Reading a minibinder's interface with a YunC family protein

The binder covers a largely hydrophobic stretch of β-strands and their bordering loops on a YunC family protein from Candidatus Methanomethylicales. Every effect here is computational: a predicted structure, rather than an experiment, settles each outcome.

Target sequence: MIEISQIENLNAIGIKVSMPGAPPLILIRGTRGALFCGYLNTEVAERLGLAAAIVGGVKNFEEMLEKPVTYSTRKAIELGVKPGMSGRDALNLLI

Starting binder: MSKKKSKINKELLADLYEIIQLMIDELIEKTRKTVKDEEERKWREDYLKDVKEDFKEAFKEFMEE

Computed backbone of the complex, before any changes:
């Protein structure tokens, strides 16, 4: 099952792909970058020059906004996104 | 929704499509290499391939609205 939705009143799009027996593939994209679940390959993300922040262990968009960033790509760091931020604080820097 | 925001969102979604396809492809490859039970491996691969097609169709529908 795939869900594509607007995230709150933010200029951000959430995408969730259900994974039976596993955490969902989930992300929230702002205009300058995105929050990604732990499925994101960080080496690929750096090579593509993505402004990406990983928030792991999340089951839905609400958890992604509540839990802390565990990895921030170089491009996301340039926008002020740092490990330890809540997903919401990181997203606010990426919209 | 504003047409300005719709245009920007569609461009952002187009970039996401490629990234998500790559992530699913990597999950398929990891399934092939790491899931040892042949029956479980097959249904996980088939599920992920179906997800790729389902996402492609959901993406088209969203972009056209």
């Amino acid at each position: 099952m795939i869900e594509i939705s607007q995230i709150e009143n933010l200029n951000a799009i959430g995408i969730k792909v259900s994974m039976p027996g596993a955490p969902p593939l989930i992300l929230i994209r702002g205009t300058r970058g995105a929050l990604f679940c732990g499925y994101l390959n960080t080496e690929v993300a750096e090579r593509l020059g993505l402004a990406a922040a990983i928030v792991g262990g999340v089951k839905n968009f609400e958890e992604m906004l509540e839990k802390p960033v565990t990895y921030s790509t170089r491009k996301a760091i340039e926008l002020g996104v740092k490990p330890g931020m809540s997903g919401r604080d990181a997203l606010n820097l990426l919209i | 929704m504003s047409k300005k925001k719709s245009k920007i969102n569609k461009e952002l979604l187009a970039d996401l499509y490629e990234i998500i396809q790559l992530m699913i492809d990597e999950l398929i490859e990891k399934t092939r290499k790491t899931v040892k039970d042949e029956e479980e491996r097959k249904w996980r691969e088939d599920y992920l391939k179906d997800v790729k097609e389902d996402f492609k169709e959901a993406f088209k529908e969203f972009m056209e609205e």

The binder has 65 residues and two helices. At the start, helix 1 lies across target I15, L25, L27, F36 and Y39, while helix 2 runs from target P20 past V17 to I2 and I4. Each variant edits the incumbent, the best design so far, and is compared with it.

1. Q: What does K to G at position 7, in the binder's N-terminal loop, do? A: The ranking stays about level, and the incumbent stands. Neither residue holds a steady contact with the target, so dropping the charged side chain costs no visible interaction.

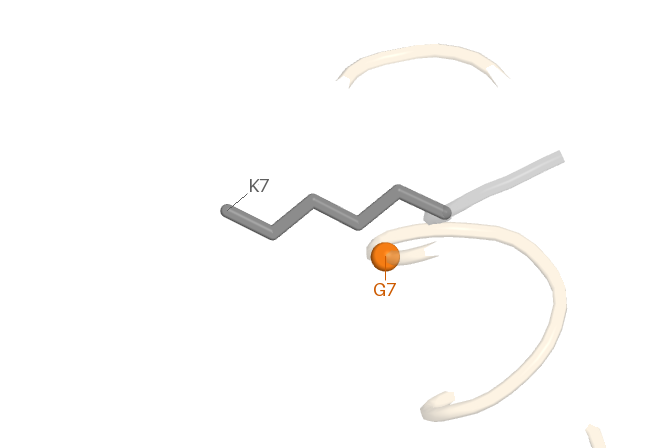
K to G at position 7, with no target residue near enough to draw; close-ups show old side chains in gray, new ones in orange and target residues in blue. In every panel, a dashed line is a polar contact in that particular model; the discussion ignores those that don't recur across predictions.

2. Q: What follows from N to L at position 9, L to M at position 13 and E to Y at position 26? A: Predicted affinity hardly moves, and none is kept. In the loop, L9 firms up contact with target Q6, N11 and I13. In helix 1, M13 settles against target I4, I13 and I15, but Y26 gives up a hydrogen bond to target N41. Gains and losses may cancel.

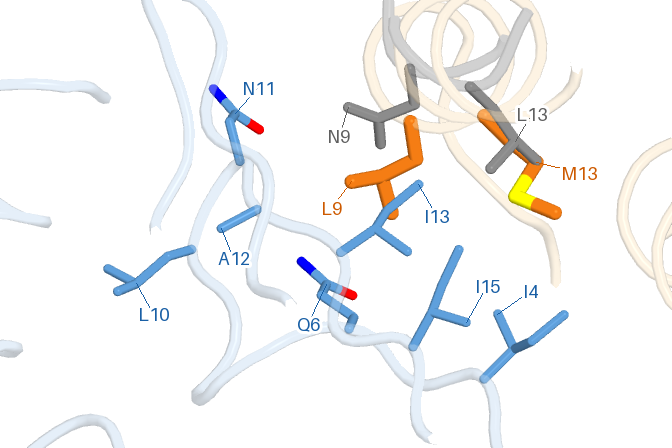
N to L at position 9 and L to M at position 13, with target I4, Q6, N11, I13 and I15.

3. Q: How does I to L at position 8, in the loop, fare? A: It ranks much like the incumbent, which stays. I8 only brushes target T31, whereas L8 rests on N11 and T31. Elsewhere, binder F62 loses target I4, possibly offsetting that gain.

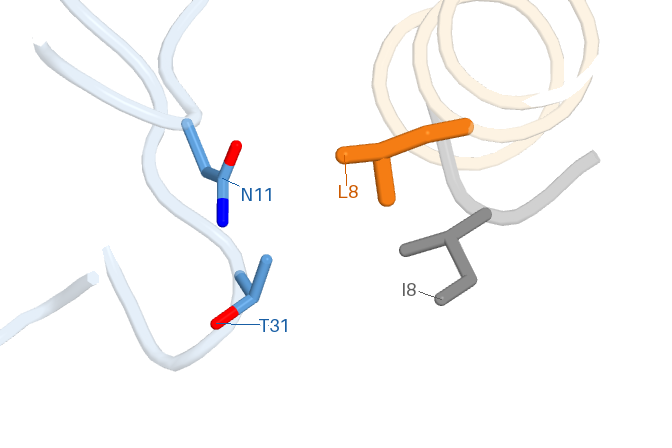
I to L at position 8, with target N11 and T31.

4. Q: What if I to L at position 8 joins L to Q at position 12 and A to K at position 58? A: Predicted affinity rises, and all three enter the incumbent. L8 meets target I13 and T31. In helix 1, Q12 gives up leucine's contact with target R29 but hydrogen-bonds to the backbone of T31, a natural partner for an amide. In helix 2, the longer K58 lies against target I2. Binder L16 also gains target I15, and binder F55 and F59 gain I4. The position 8 edit was neutral alone, but no single edit can take the credit.

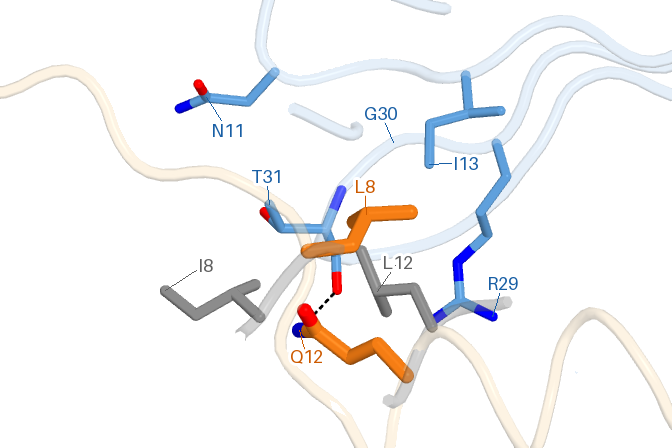
L to Q at position 12 and I to L at position 8, with target N11, I13, R29, G30 and T31.

5. Q: What about F to W at position 62, near the end of helix 2? A: The modelled interface is about as good as before, so F62 remains. Both rings cover target I4 and I13, while binder F59 loses I4. The larger ring finds no new partner.

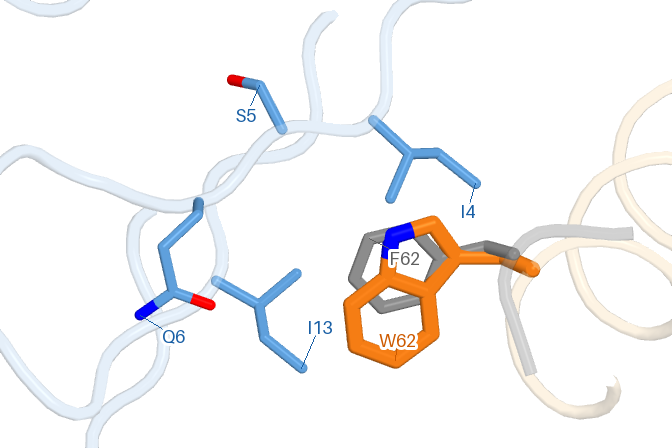
F to W at position 62, with target I4, S5, Q6 and I13.

6. Q: How does helix 2 take F to L at position 55? A: The ranking holds steady, and F55 stays. Phenylalanine spans target I2, I4 and I15, while leucine retains only I2. Binder K58 picks up I4 and F59 picks up I15, so neighbors appear to compensate.

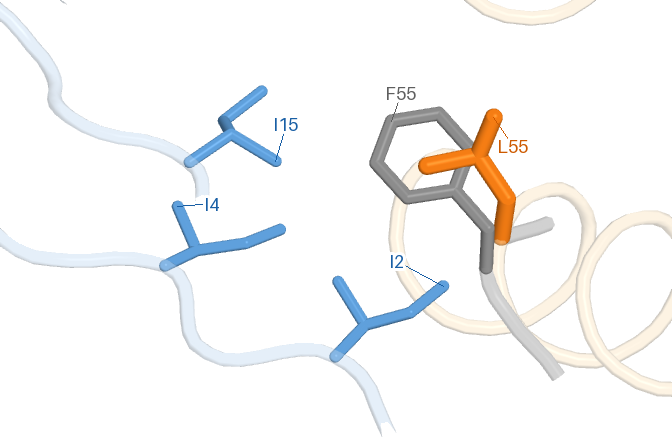
F to L at position 55, with target I2, I4 and I15.

7. Q: What comes of L to F at position 16, in helix 1? A: The variant ranks worse and is dropped. F16 keeps leucine's contacts with target I15, L27 and R29 and adds A34 and F36. Touching more need not mean fitting better: the rigid ring may crowd this site.

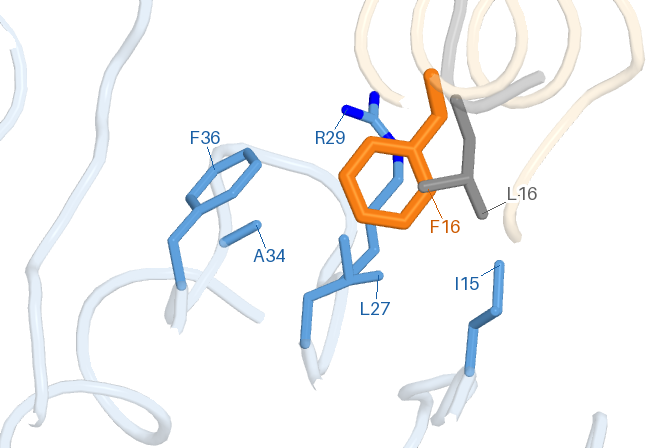
L to F at position 16, with target I15, L27, R29, A34 and F36.

8. Q: Where does E to T at position 26, in helix 1, lead? A: Predicted affinity falls, so E26 stays. In the incumbent it only grazes target N41 and V44, and threonine makes no lasting contact. So small a loss explains little; threonine's poorer helix-forming tendency may contribute.

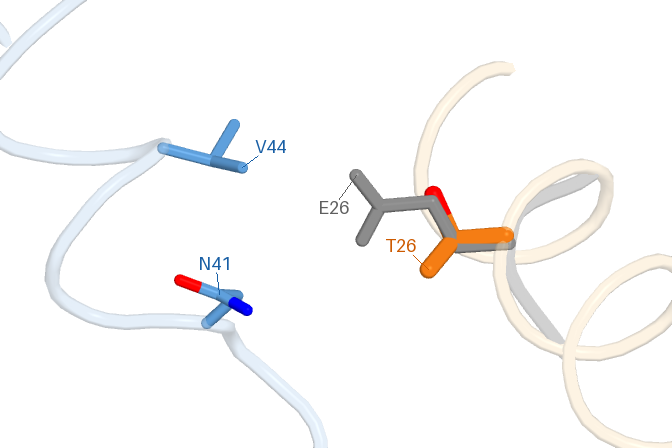
E to T at position 26, with target N41 and V44.

9. Q: What happens with M to K at position 23, in helix 1? A: The modelled interface deteriorates sharply, and the edit is rejected. M23 nestles among target L25, F36, Y39 and L40, whereas the lysine variant cannot be placed on the target with confidence. Burying a charge in this hydrophobic pocket is the likely problem.

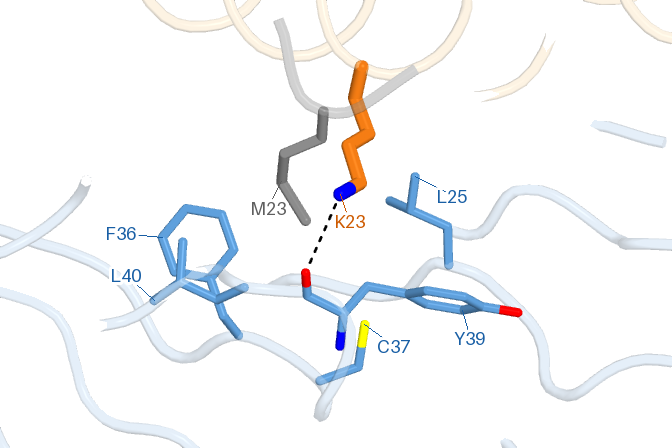
M to K at position 23, with target L25, F36, C37, Y39 and L40.

10. Q: What is the effect of I to V at position 20, in helix 1? A: It ranks better, and V20 joins the incumbent. Isoleucine presses on target I15 and L27, which valine, one carbon smaller, only skims. The contacts do not explain the gain, though less bulk might let the helix seat more comfortably.

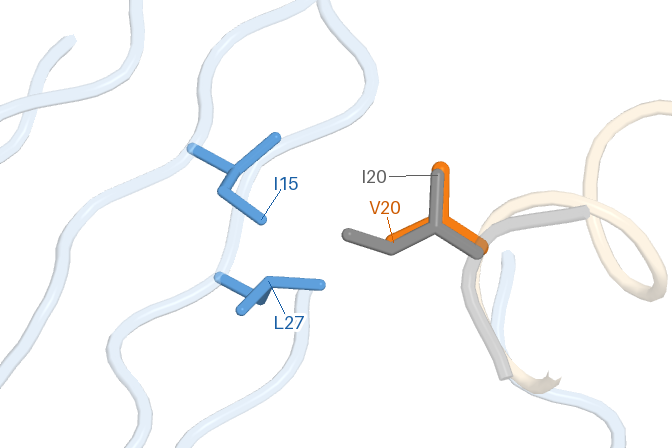
I to V at position 20, with target I15 and L27.

11. Q: Does S to T at position 6, in the loop, matter? A: Predicted affinity is essentially unchanged, so S6 remains. Serine has no stable contact, while T6 hydrogen-bonds to target N11 through its own backbone. A bond from a flexible tail may be worth little.

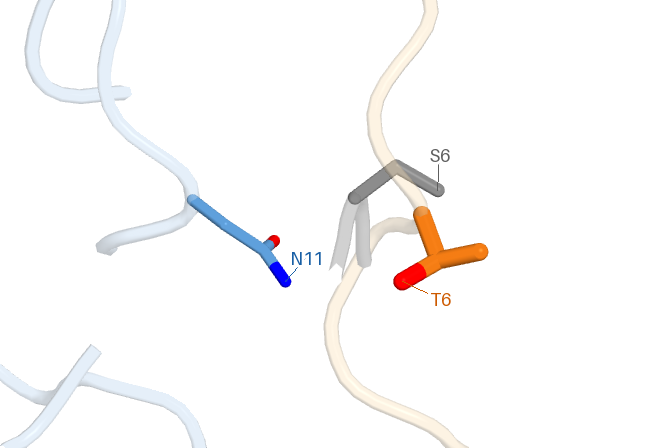
S to T at position 6, with target N11.

12. Q: How does R to Y at position 44, in helix 2, compare? A: It ranks about the same and is not adopted. Both residues hydrogen-bond to the backbone of target P20. The ring also leans on target M19 and P20, and binder L27 gains M19, without evident benefit.

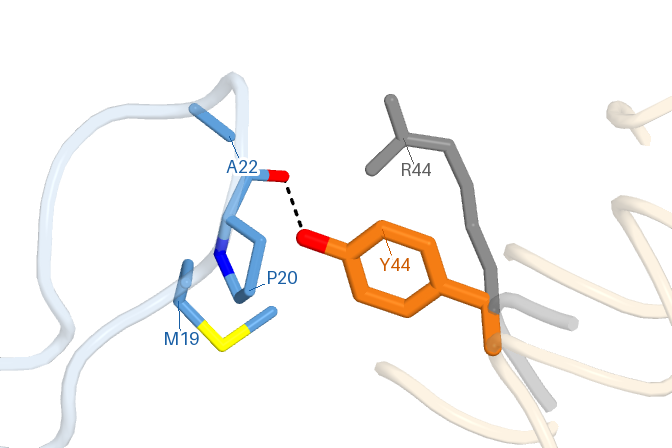
R to Y at position 44, with target M19, P20 and A22.

13. Q: What does F to W at position 62 do now that V20 is present? A: Again the ranking barely shifts, and F62 stays. Either ring sits on target I4 and I13, suggesting that this patch accepts both sizes.

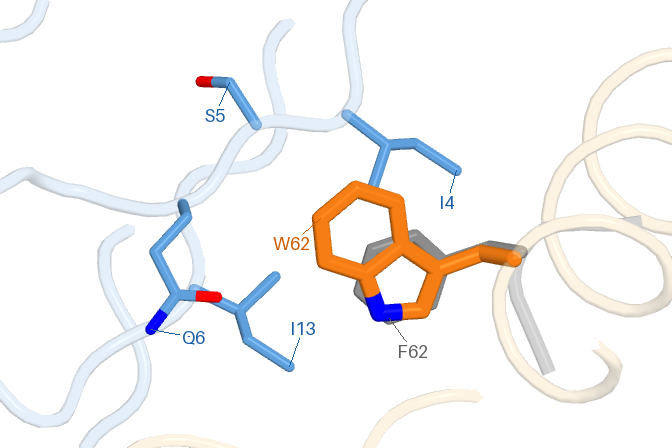
F to W at position 62, with target I4, S5, Q6 and I13.

14. Q: What results from L to Y at position 48, in helix 2? A: Predicted affinity falls, and L48 is retained. Both side chains contact target M19, and binder L27 now reaches it too. The contacts leave the loss unexplained; a bulkier, more polar ring may simply fit less well.

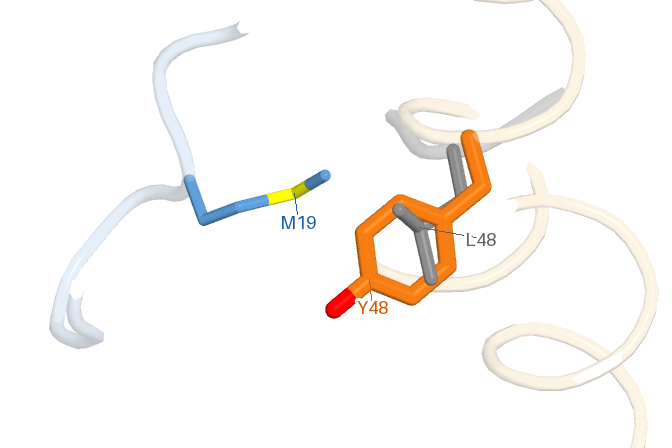
L to Y at position 48, with target M19.

15. Q: How does the loop respond to L to F at position 8? A: The modelled interface deteriorates, so L8 stays. Leucine touches target I13 and T31, while phenylalanine also spreads over N11, A12, R29 and G30. This largely polar rim may suit the smaller isoleucine and leucine better than a ring.

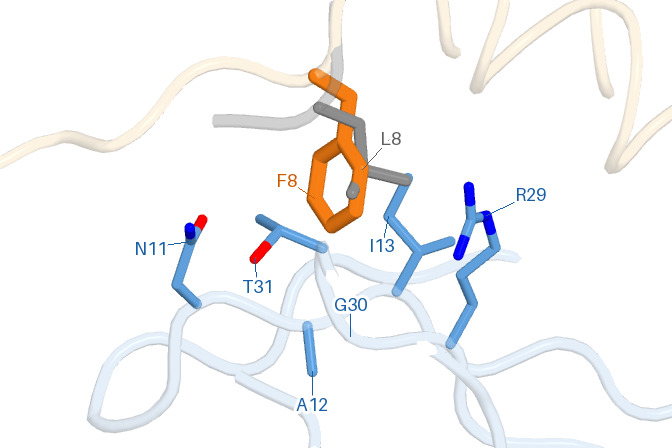
L to F at position 8, with target N11, A12, I13, R29, G30 and T31.

16. Q: What about Y to F at position 47, in helix 2? A: This variant ranks worse and is discarded. The ring still lies on target M19 and P20, but without the hydroxyl, the hydrogen bond to the backbone of target S18 disappears. That bond probably accounts for the difference.

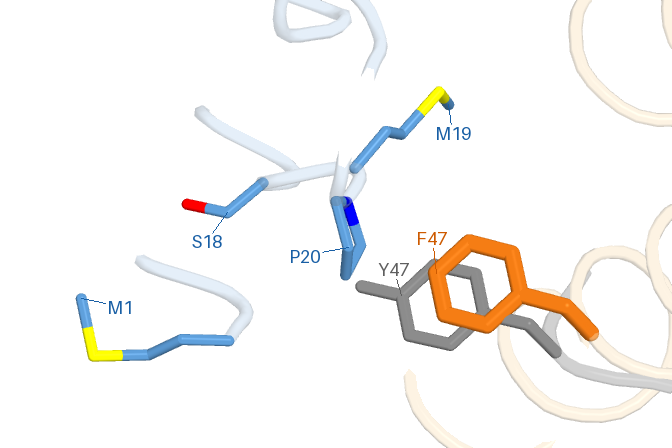
Y to F at position 47, with target M1, S18, M19 and P20.

17. Q: What does S to G at position 6 bring to the loop? A: The ranking is little changed, and S6 stays. Serine has no persistent contact, and glycine comes only lightly against target N11, A12 and T31. As with threonine, the side chain seems to matter little.

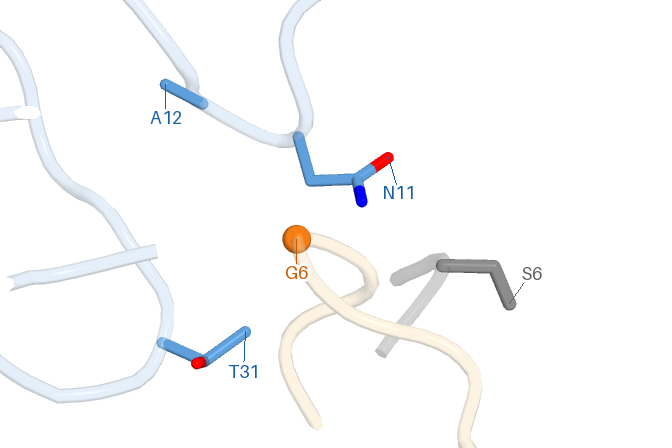
S to G at position 6, with the old binder laid onto the new pose and target N11, A12 and T31 drawn.

18. Q: How does K to G at position 7 fare in the present incumbent? A: Predicted affinity rises, and the edit is carried forward. Both residues merely graze target N11 and T31. However, binder S6 now contacts target Q6 and forms a backbone-to-backbone hydrogen bond with A12, while binder L8 loses target I13. Glycine's flexibility may let the loop settle. The same edit was neutral in variant 1, so its value appears to depend on the intervening edits.

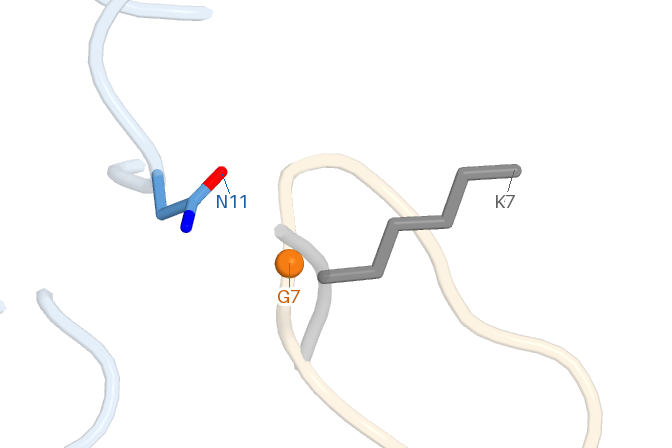
K to G at position 7, with target N11.

The best design is variant 18, which carries G7, L8, Q12, V20 and K58. It ranks far better than the start, and its interface is predicted with confidence.

Final binder: MSKKKSGLNKEQLADLYEIVQLMIDELIEKTRKTVKDEEERKWREDYLKDVKEDFKEKFKEFMEE

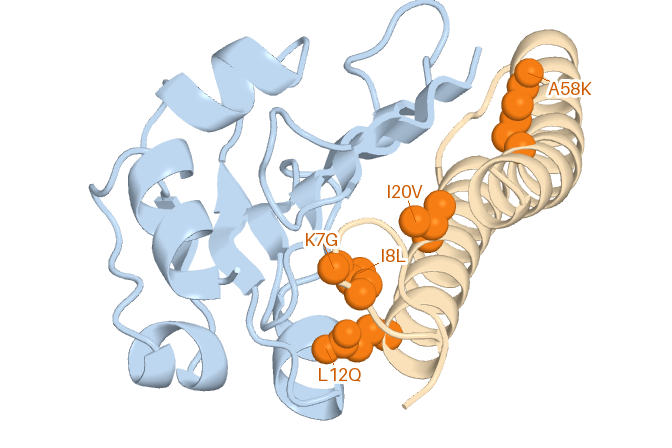
The final complex, with the target in pale blue, the binder in pale orange and side chains that differ from the start as orange spheres.

For this target, the predictions favor a close-fitting hydrophobic face with hydrogen bonds to the target backbone at its edges. On binder helix 1, they favor M23 in the pocket of target L25, F36, Y39 and L40, flanked by I19 and L27, with leucine at 16 and the smaller valine at 20. On helix 2, they favor Y47, whose hydroxyl reaches target S18, and L48 against target M19. Binder F55, F59 and F62 cover the patch of target I2, I4, I13 and I15, with leucine tolerated at 55 and tryptophan at 62. Binder L8, Q12 and K58 are favored as a set, and with them and V20 in place, so is a flexible G7. The predictions argue most strongly against lysine at 23, and also against threonine at 26, phenylalanine at 8, 16 or 47, and tyrosine at 48.